# Design review: a minibinder against 4-hydroxybenzoyl-CoA thioesterase

The binder covers a patch of bacterial 4-hydroxybenzoyl-CoA thioesterase made up of a largely hydrophobic loop bearing an aspartate, the start of the following helix, and a nearby strand with backbone groups open to hydrogen bonding.

Target sequence: MARSITMQQRIEFGDCDPAGIVWFPNYHRWLDAASRNYFIKCGLPPWRQTVVERGIVGTPIVSCNASFVCTASYDDVLTIETCIKEWRRKSFVQRHSVSRTTPGGDVQLVMRADEIRVFAMNDGERLRAIEVPADYIELCS

Starting binder, 85 residues: SGEHREQLIAFAIAVAAKLAALEAQATDEAAKQFIRYSLGYVRGYIGFLEANSGMFNADNPNNRRELVEAIEKLLEFSEERLRGQ

Predicted structure:
């Protein structure tokens, strides 16, 4: 059974362009926060600790397939549901489903993203993908 | 593909040019400010698309539609503000 973690994000006035529509790059910021929140909630140490202990700097995105359905605006509350769709030997697929709750209580899907990510190690010259740590897989199961 | 992303960039550049022209025509300070902010957001989209981070899939027609609509509303509302002065 895939472990699912939710995170809520209130959309603030400043998250929107002058037409009142969420500025699209903010979804990147919120999904990156959701990705990190997932691992913390599963019990992994924060990246500042893993870099010192194991050389793991984080989980950069290799590719992303995002599909936007509708816009969102300030005072909507986003619910971001994140899970691991698939573990691979040197990568994994993290899925985010983002819905909004309007002030009137309506719930709508806003966007979904499947991110292919790696656990990365900095060897002093470049980032490289490593085999996914088995203990991390167990924590996220 | 890179073709759809390049087409979006060209569209956004064209809208930015129109917004800059509208800003220059604006005499009402509130209208000028709205247009200036809108221009900044469209330029931000150009940079976002040029970075090609992988977070925006331009091959998805829904994604293209949503971004084009957002940019078009900024232009439309800017034109309305100019007409209202």
């Amino acid at each position: 059974m895939a472990r699912s973690i939710t995170m809520q994000q209130r959309i603030e006035f400043g998250d929107c362009d002058p037409a009142g529509i969420v500025w699209f790059p903010n979804y990147h910021r919120w999904l990156d926060a959701a990705s990190r929140n997932y691992f913390i909630k599963c019990g992994l140490p924060p990246w500042r600790q893993t870099v010192v202990e194991r050389g793991i700097v984080g989980t950069p995105i290799v590719s992303c397939n995002a599909s936007f359905v509708c816009t969102a605006s300030y005072d909507d509350v986003l619910t971001i549901e994140t899970c691991i769709k698939e573990w691979r030997r040197k990568s994994f697929v993290q899925r985010h489903s983002v819905s909004r709750t309007t002030p009137g209580g309506d719930v709508q899907l806003v966007m979904r993203a499947d991110e292919i990510r790696v656990f990365a190690m900095n060897d002093g010259e470049r980032l490289r993908a490593i085999e996914v740590p088995a203990d991390y897989i167990e924590l996220c199961s | 593909s890179g073709e759809h992303r390049e087409q979006l960039i060209a569209f956004a550049i064209a809208v930015a040019a129109k917004l800059a022209a509208l800003e220059a025509q604006a005499t009402d300070e509130a209208a000028k400010q709205f247009i200036r902010y809108s221009l900044g957001y469209v330029r931000g989209y150009i940079g976002f698309l040029e970075a090609n981070s992988g977070m925006f899939n331009a091959d998805n027609p829904n994604n293209r539609r949503e971004l084009v609509e957002a940019i078009e509303k900024l232009l439309e509302f800017s034109e309305e503000r100019l007409r209202g002065q």

All structures and outcomes here are computed rather than measured, so each statement about binding is a prediction drawn from a modeled interface.

At the start, binder helices 2 and 3 lie across the target's Asp17 to Pro25 stretch. The loop joining them and the beginning of helix 3 reach target His28 and the strand around target Phe68.

## Round 1: Position 55

The edit is serine in place of Met55, a binder loop residue resting against target His28 and Leu31. By the model, the variant is less likely to bind, so the start remains the working design. Serine makes no lasting contact and the binder shifts, suggesting that this side chain is too short to brace the loop.

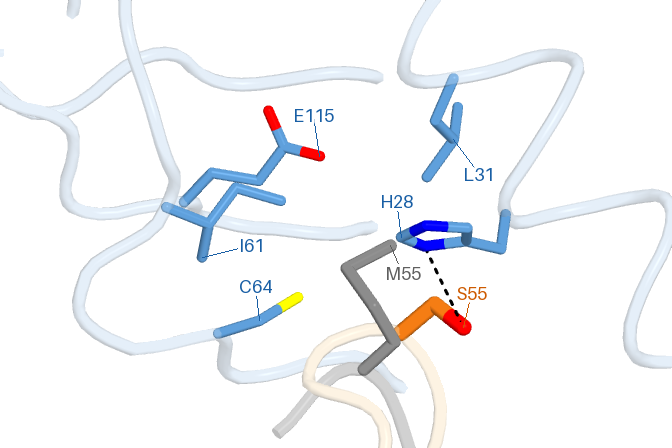
Serine (orange) in place of binder Met55 (gray), with target residues including His28 and Leu31 in blue. Here and below, any dashes link polar atoms that lie close in one sampled model; the text counts only contacts that most of the models share.

## Round 2: Positions 41 and 67

This round combines asparagine in place of Tyr41 with tryptophan in place of Leu67. Tyr41, on helix 2, lies against target Asp17, Pro18 and Trp23, while Leu67, on helix 3, grazes target Phe24. Predicted binding becomes far less likely, and both edits are dropped. The model cannot place the binder reliably. Lost aromatic packing, crowding by tryptophan, or both could be responsible.

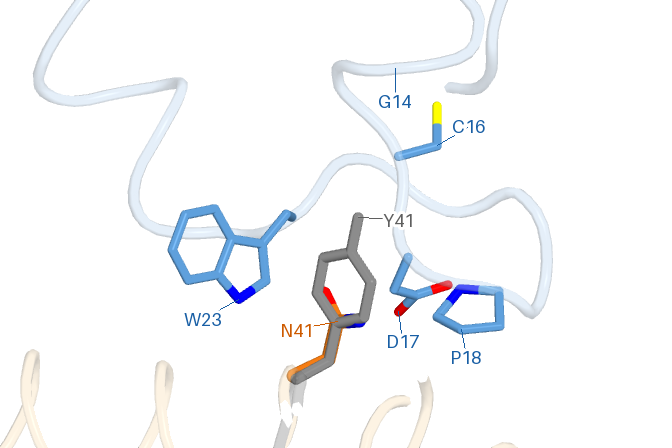
Asparagine in place of binder Tyr41, near target Asp17, Pro18 and Trp23.

## Round 3: Position 48

Helix 2 takes methionine in place of Phe48, which contacts target Pro25. The model rates this variant more likely to bind, and it becomes the working design. Methionine keeps the proline contact, while binder Phe56 gains target Phe68 and binder Glu66 loses target Phe24. A flexible chain may let its neighbors settle better than a rigid ring does.

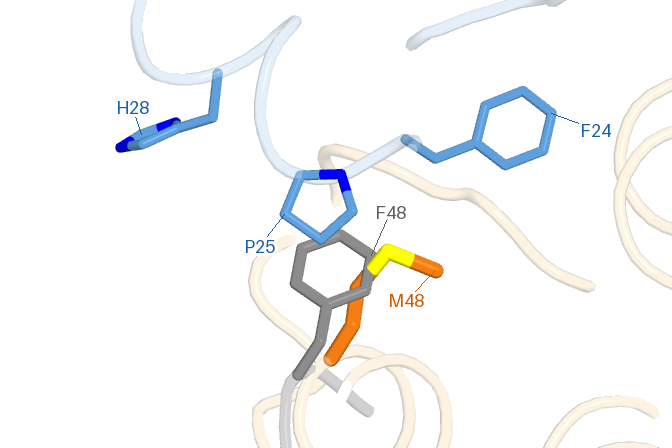
Methionine in place of binder Phe48, with target Phe24, Pro25 and His28.

## Round 4: Position 74

Here methionine goes in place of Leu74, where helix 3 meets target Asp17 and Pro18. The result is far less likely to bind, by the model, and leucine stays. No dependable binding arrangement emerges. Both residues are hydrophobic, so leucine's branched shape probably matters against this loop.

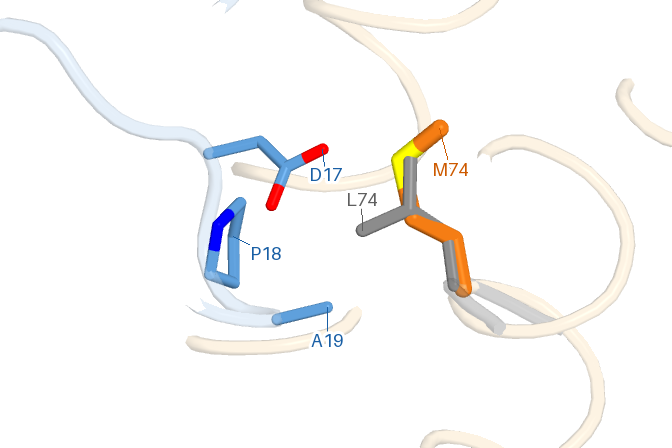
Methionine in place of binder Leu74, overlaid on the earlier pose beside target Asp17, Pro18 and Ala19.

## Round 5: Position 77

Tyrosine in place of Phe77 adds a hydroxyl to the helix 3 ring that touches target Ala19. The model finds binding much less likely, and the edit is set aside. The binder's placement is uncertain, though the cost of burying an unpaired hydroxyl is one possible reason.

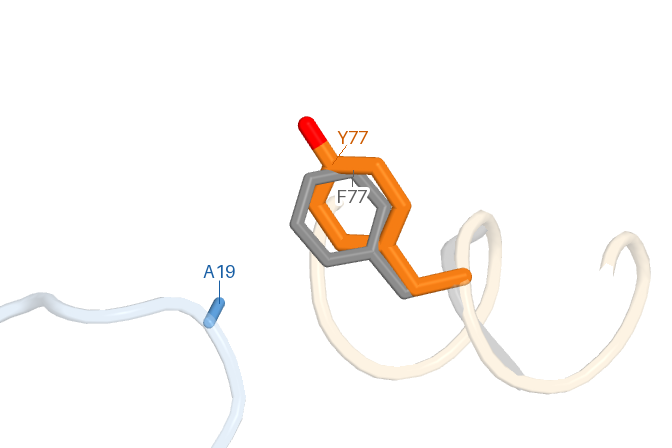
Tyrosine in place of binder Phe77, overlaid on the earlier pose near target Ala19.

## Round 6: Position 67

The edit is alanine in place of Leu67, which in the working design sits against target Phe24. This variant is predicted to be far less likely to bind, so leucine is retained. The model settles on no clear complex. A methyl group presumably leaves a gap beside the target's ring.

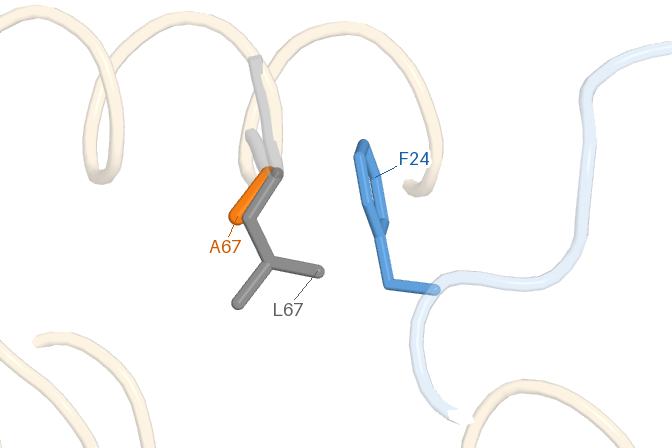
Alanine in place of binder Leu67, overlaid on the earlier pose by target Phe24.

## Round 7: Position 63

Glutamine in place of Asn63 lengthens a helix 3 side chain that hydrogen-bonds to the backbone of target Ala66 and Phe68. By the model, binding is much less likely, and asparagine remains. No trustworthy pose results. Since the amide is preserved, its exact reach to the strand seems important.

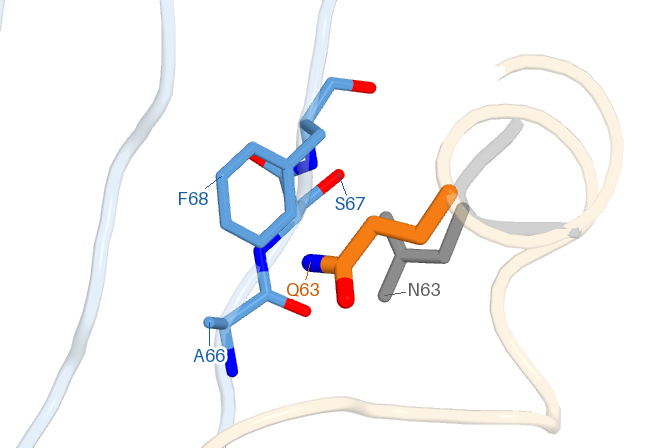
Glutamine in place of binder Asn63, overlaid on the earlier pose along target Ala66, Ser67 and Phe68.

## Round 8: Positions 13 and 66

Glutamate in place of Ile13 comes with valine in place of Glu66. Ile13, on helix 1, has no persistent target contact, and Glu66, on helix 3, touches target Cys70. Together the edits make the design more likely to bind in the model, and both are carried forward.

Valine meets target Phe24, Phe68 and Cys70, while binder Glu13 stays out of steady contact. Binder Arg65 gains a hydrogen bond to the backbone of target Val69, binder Lys73 reaches target Ile21, and binder Tyr45 loses target Pro25. Valine plausibly suits this nonpolar patch better than a carboxylate, but neither edit is tested alone.

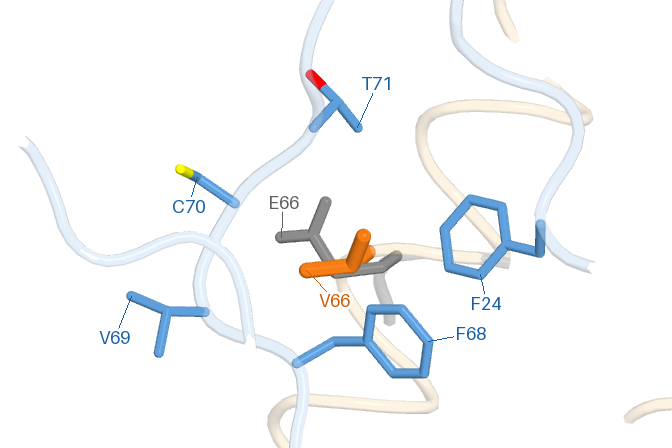
Valine in place of binder Glu66, with target Phe24, Phe68 and Cys70.

## Round 9: Position 63

This round puts leucine in place of Asn63, which bonds to the target strand and now also leans on target Phe68. The modeled likelihood of binding falls sharply, and the edit is discarded. Leucine touches target Phe24 and Phe68, but its side chain cannot hydrogen-bond. Other contacts rearrange, and binder Asn60 loses its bond to target Ser67. Hydrophobic contact apparently cannot replace these polar links.

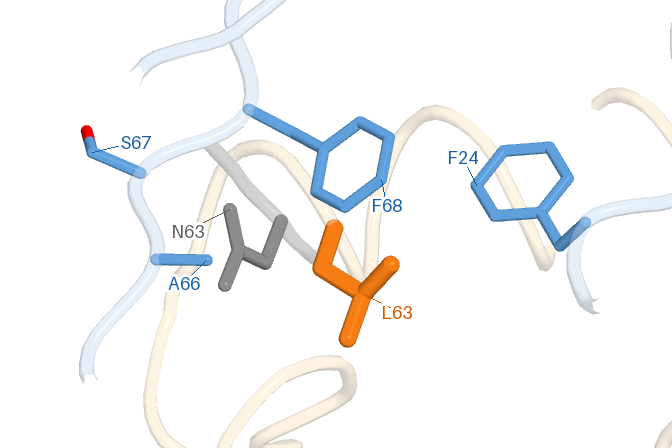
Leucine in place of binder Asn63, near target Phe24, Ala66 and Phe68.

## Round 10: Position 70

Helix 3 receives arginine in place of Ala70, whose methyl group meets target Ile21. The model judges the variant far less likely to bind, so alanine stays. It yields no convincing complex, perhaps because a long, charged side chain cannot fit so close to the target loop.

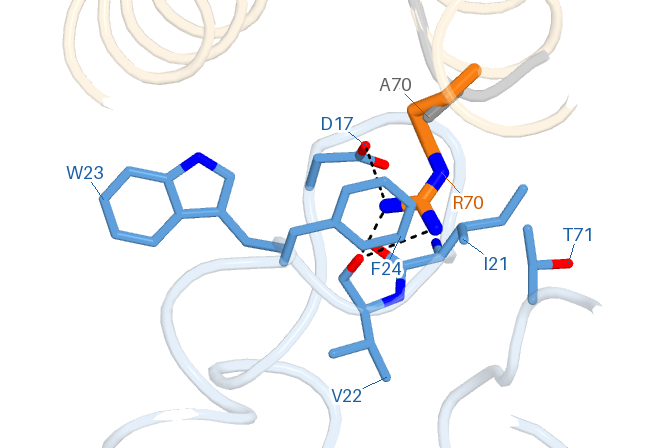
Arginine in place of binder Ala70, with target Asp17, Ile21 and Phe24.

## Round 11: Positions 63 and 74

The edits are lysine in place of Asn63, the partner of target Ala66 and Phe68, and asparagine in place of Leu74, which covers target Asp17 and Pro18. Binding is far less likely by the model, and neither is kept. The pose is unresolved. Both positions have proved sensitive alone, so either the lost amide or the lost hydrophobic cover could explain this.

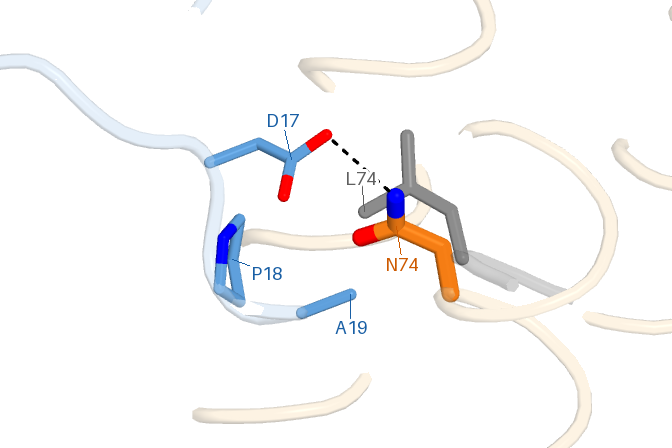
Asparagine in place of binder Leu74, beside target Asp17, Pro18 and Ala19.

## Round 12: Position 41

Arginine goes in place of Tyr41, whose ring spans target Asp17, Pro18 and Trp23. The variant is computed to be less likely to bind, leaving the working design unchanged. Arginine keeps the aspartate and tryptophan contacts but loses the proline, while binder Met55 picks up target Tyr27. A ring against proline seems worth more than a positive charge near aspartate.

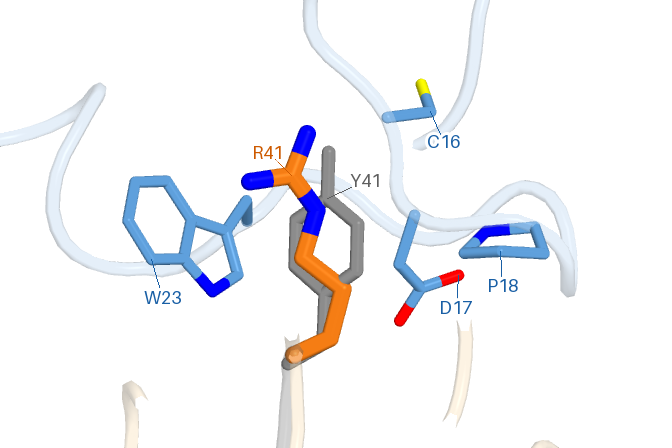
Arginine in place of binder Tyr41, with target Asp17, Pro18 and Trp23.

## Round 13: Position 70

This edit sets glutamate in place of Ala70, the small neighbor of target Ile21. In the model it makes binding much less likely, and it is dropped. Glutamate contacts target Ile21 and Phe24 but brings its negative charge close to target Asp17. Repulsion may contribute, although arginine's result suggests that size or buried charge of either sign is the broader problem.

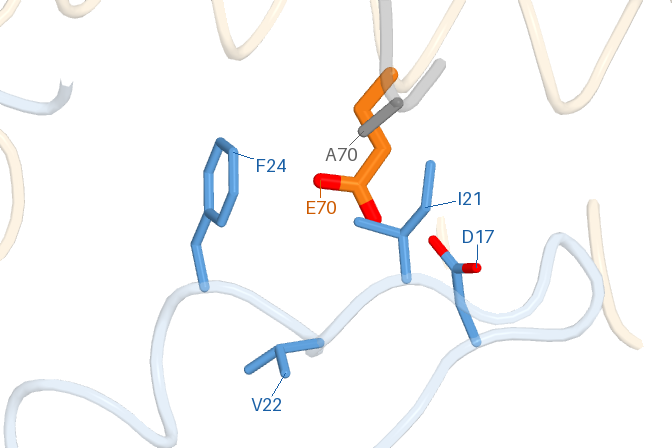
Glutamate in place of binder Ala70, near target Asp17, Ile21 and Phe24.

## Round 14: Position 55

The binder loop takes lysine in place of Met55, currently touching target His28. This design is more likely to bind, by the model, and becomes the working design. Lysine lies against target His28 and Cys64, and its backbone hydrogen-bonds to the histidine. Its long aliphatic stem probably supplies the reach that serine lacks, and the added contacts may explain its advantage over methionine.

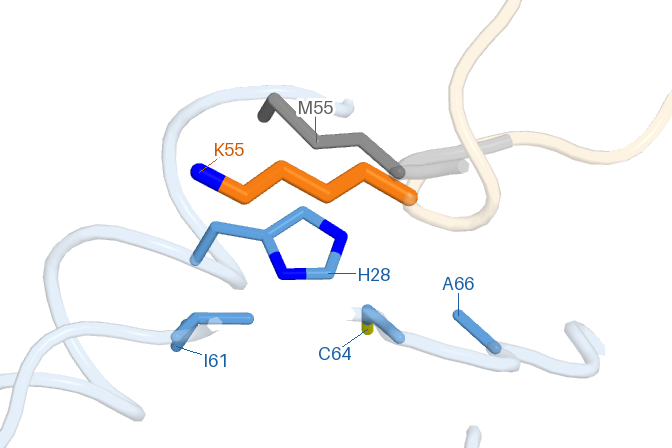
Lysine in place of binder Met55, with target His28 and Cys64.

## Round 15: Position 63

Tyrosine goes in place of Asn63, the binder's link to the backbone of target Ala66 and Phe68. The prediction is that binding becomes far less likely, so asparagine is kept. No reliable pose is found. The large ring probably cannot reproduce the short amide's hydrogen-bond geometry.

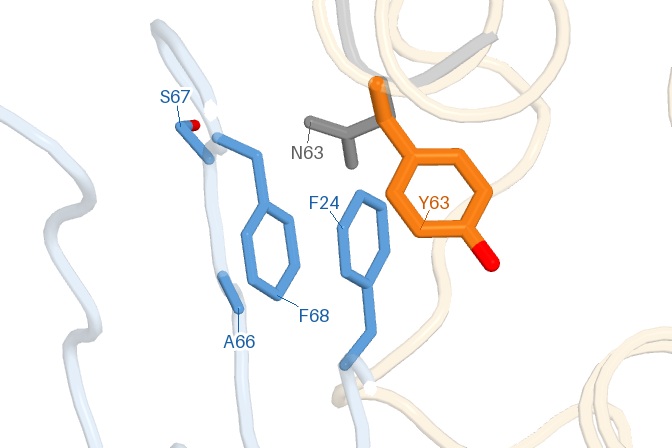
Tyrosine in place of binder Asn63, overlaid on the earlier pose near target Phe24, Ala66 and Phe68.

## Round 16: Positions 34 and 45

Helix 2 receives methionine in place of Phe34 and isoleucine in place of Tyr45. Phe34 touches target Pro18, while Tyr45 rests on target Trp23 and Phe24 and bonds to the latter's backbone. The model rates the pair far less likely to bind, and neither edit is adopted. The binder sits differently, with methionine out of steady contact and isoleucine against target Phe24 and Phe68. Either original ring may help orient the helix.

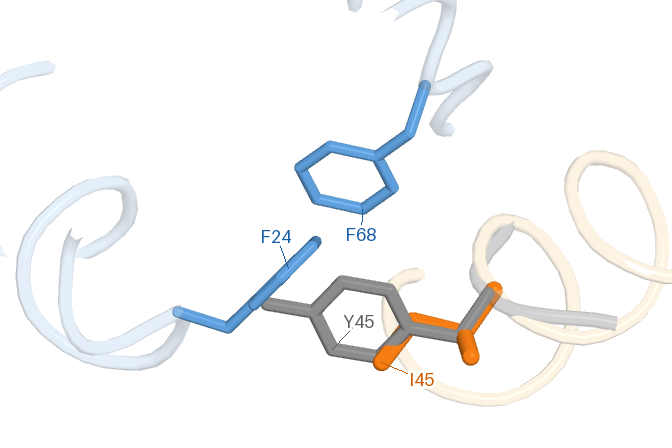
Isoleucine in place of binder Tyr45, with the old binder overlaid on the new pose near target Phe24 and Phe68.

## What this target wants from a binder

The best design is that of round 14, carrying Glu13, Met48, Lys55 and Val66. By the model, it is far more likely to bind than the start, and its interface is confidently predicted.

Final sequence: SGEHREQLIAFAEAVAAKLAALEAQATDEAAKQFIRYSLGYVRGYIGMLEANSGKFNADNPNNRRVLVEAIEKLLEFSEERLRGQ

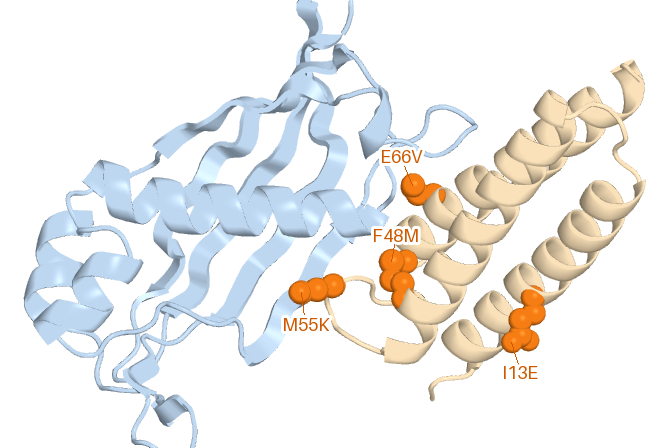
The final complex, with the target pale blue, the binder pale orange and side chains that differ from the start as orange spheres.

Over the target's loop and helix, the predictions favor keeping binder Tyr41, Leu67, Leu74 and Phe77, with a small alanine at 70 and a flexible methionine at 48. Binder Phe34, Tyr45 and the compact, nonpolar Val66 are also favored, though on evidence from paired edits only. At the target's strand, the predictions favor the short amide of binder Asn63, flanked by hydrogen bonds from binder Gly54, Asn60 and Arg65. Beside target His28, they prefer a long side chain at binder position 55, with lysine the best of those tried.

The predictions argue against bulk or charge at binder position 70, shortening 55 or 67, and removing the ring at 41. Even conservative edits at 63, 74 and 77 carry a large predicted cost, so this surface appears to need the right shape as well as the right chemistry.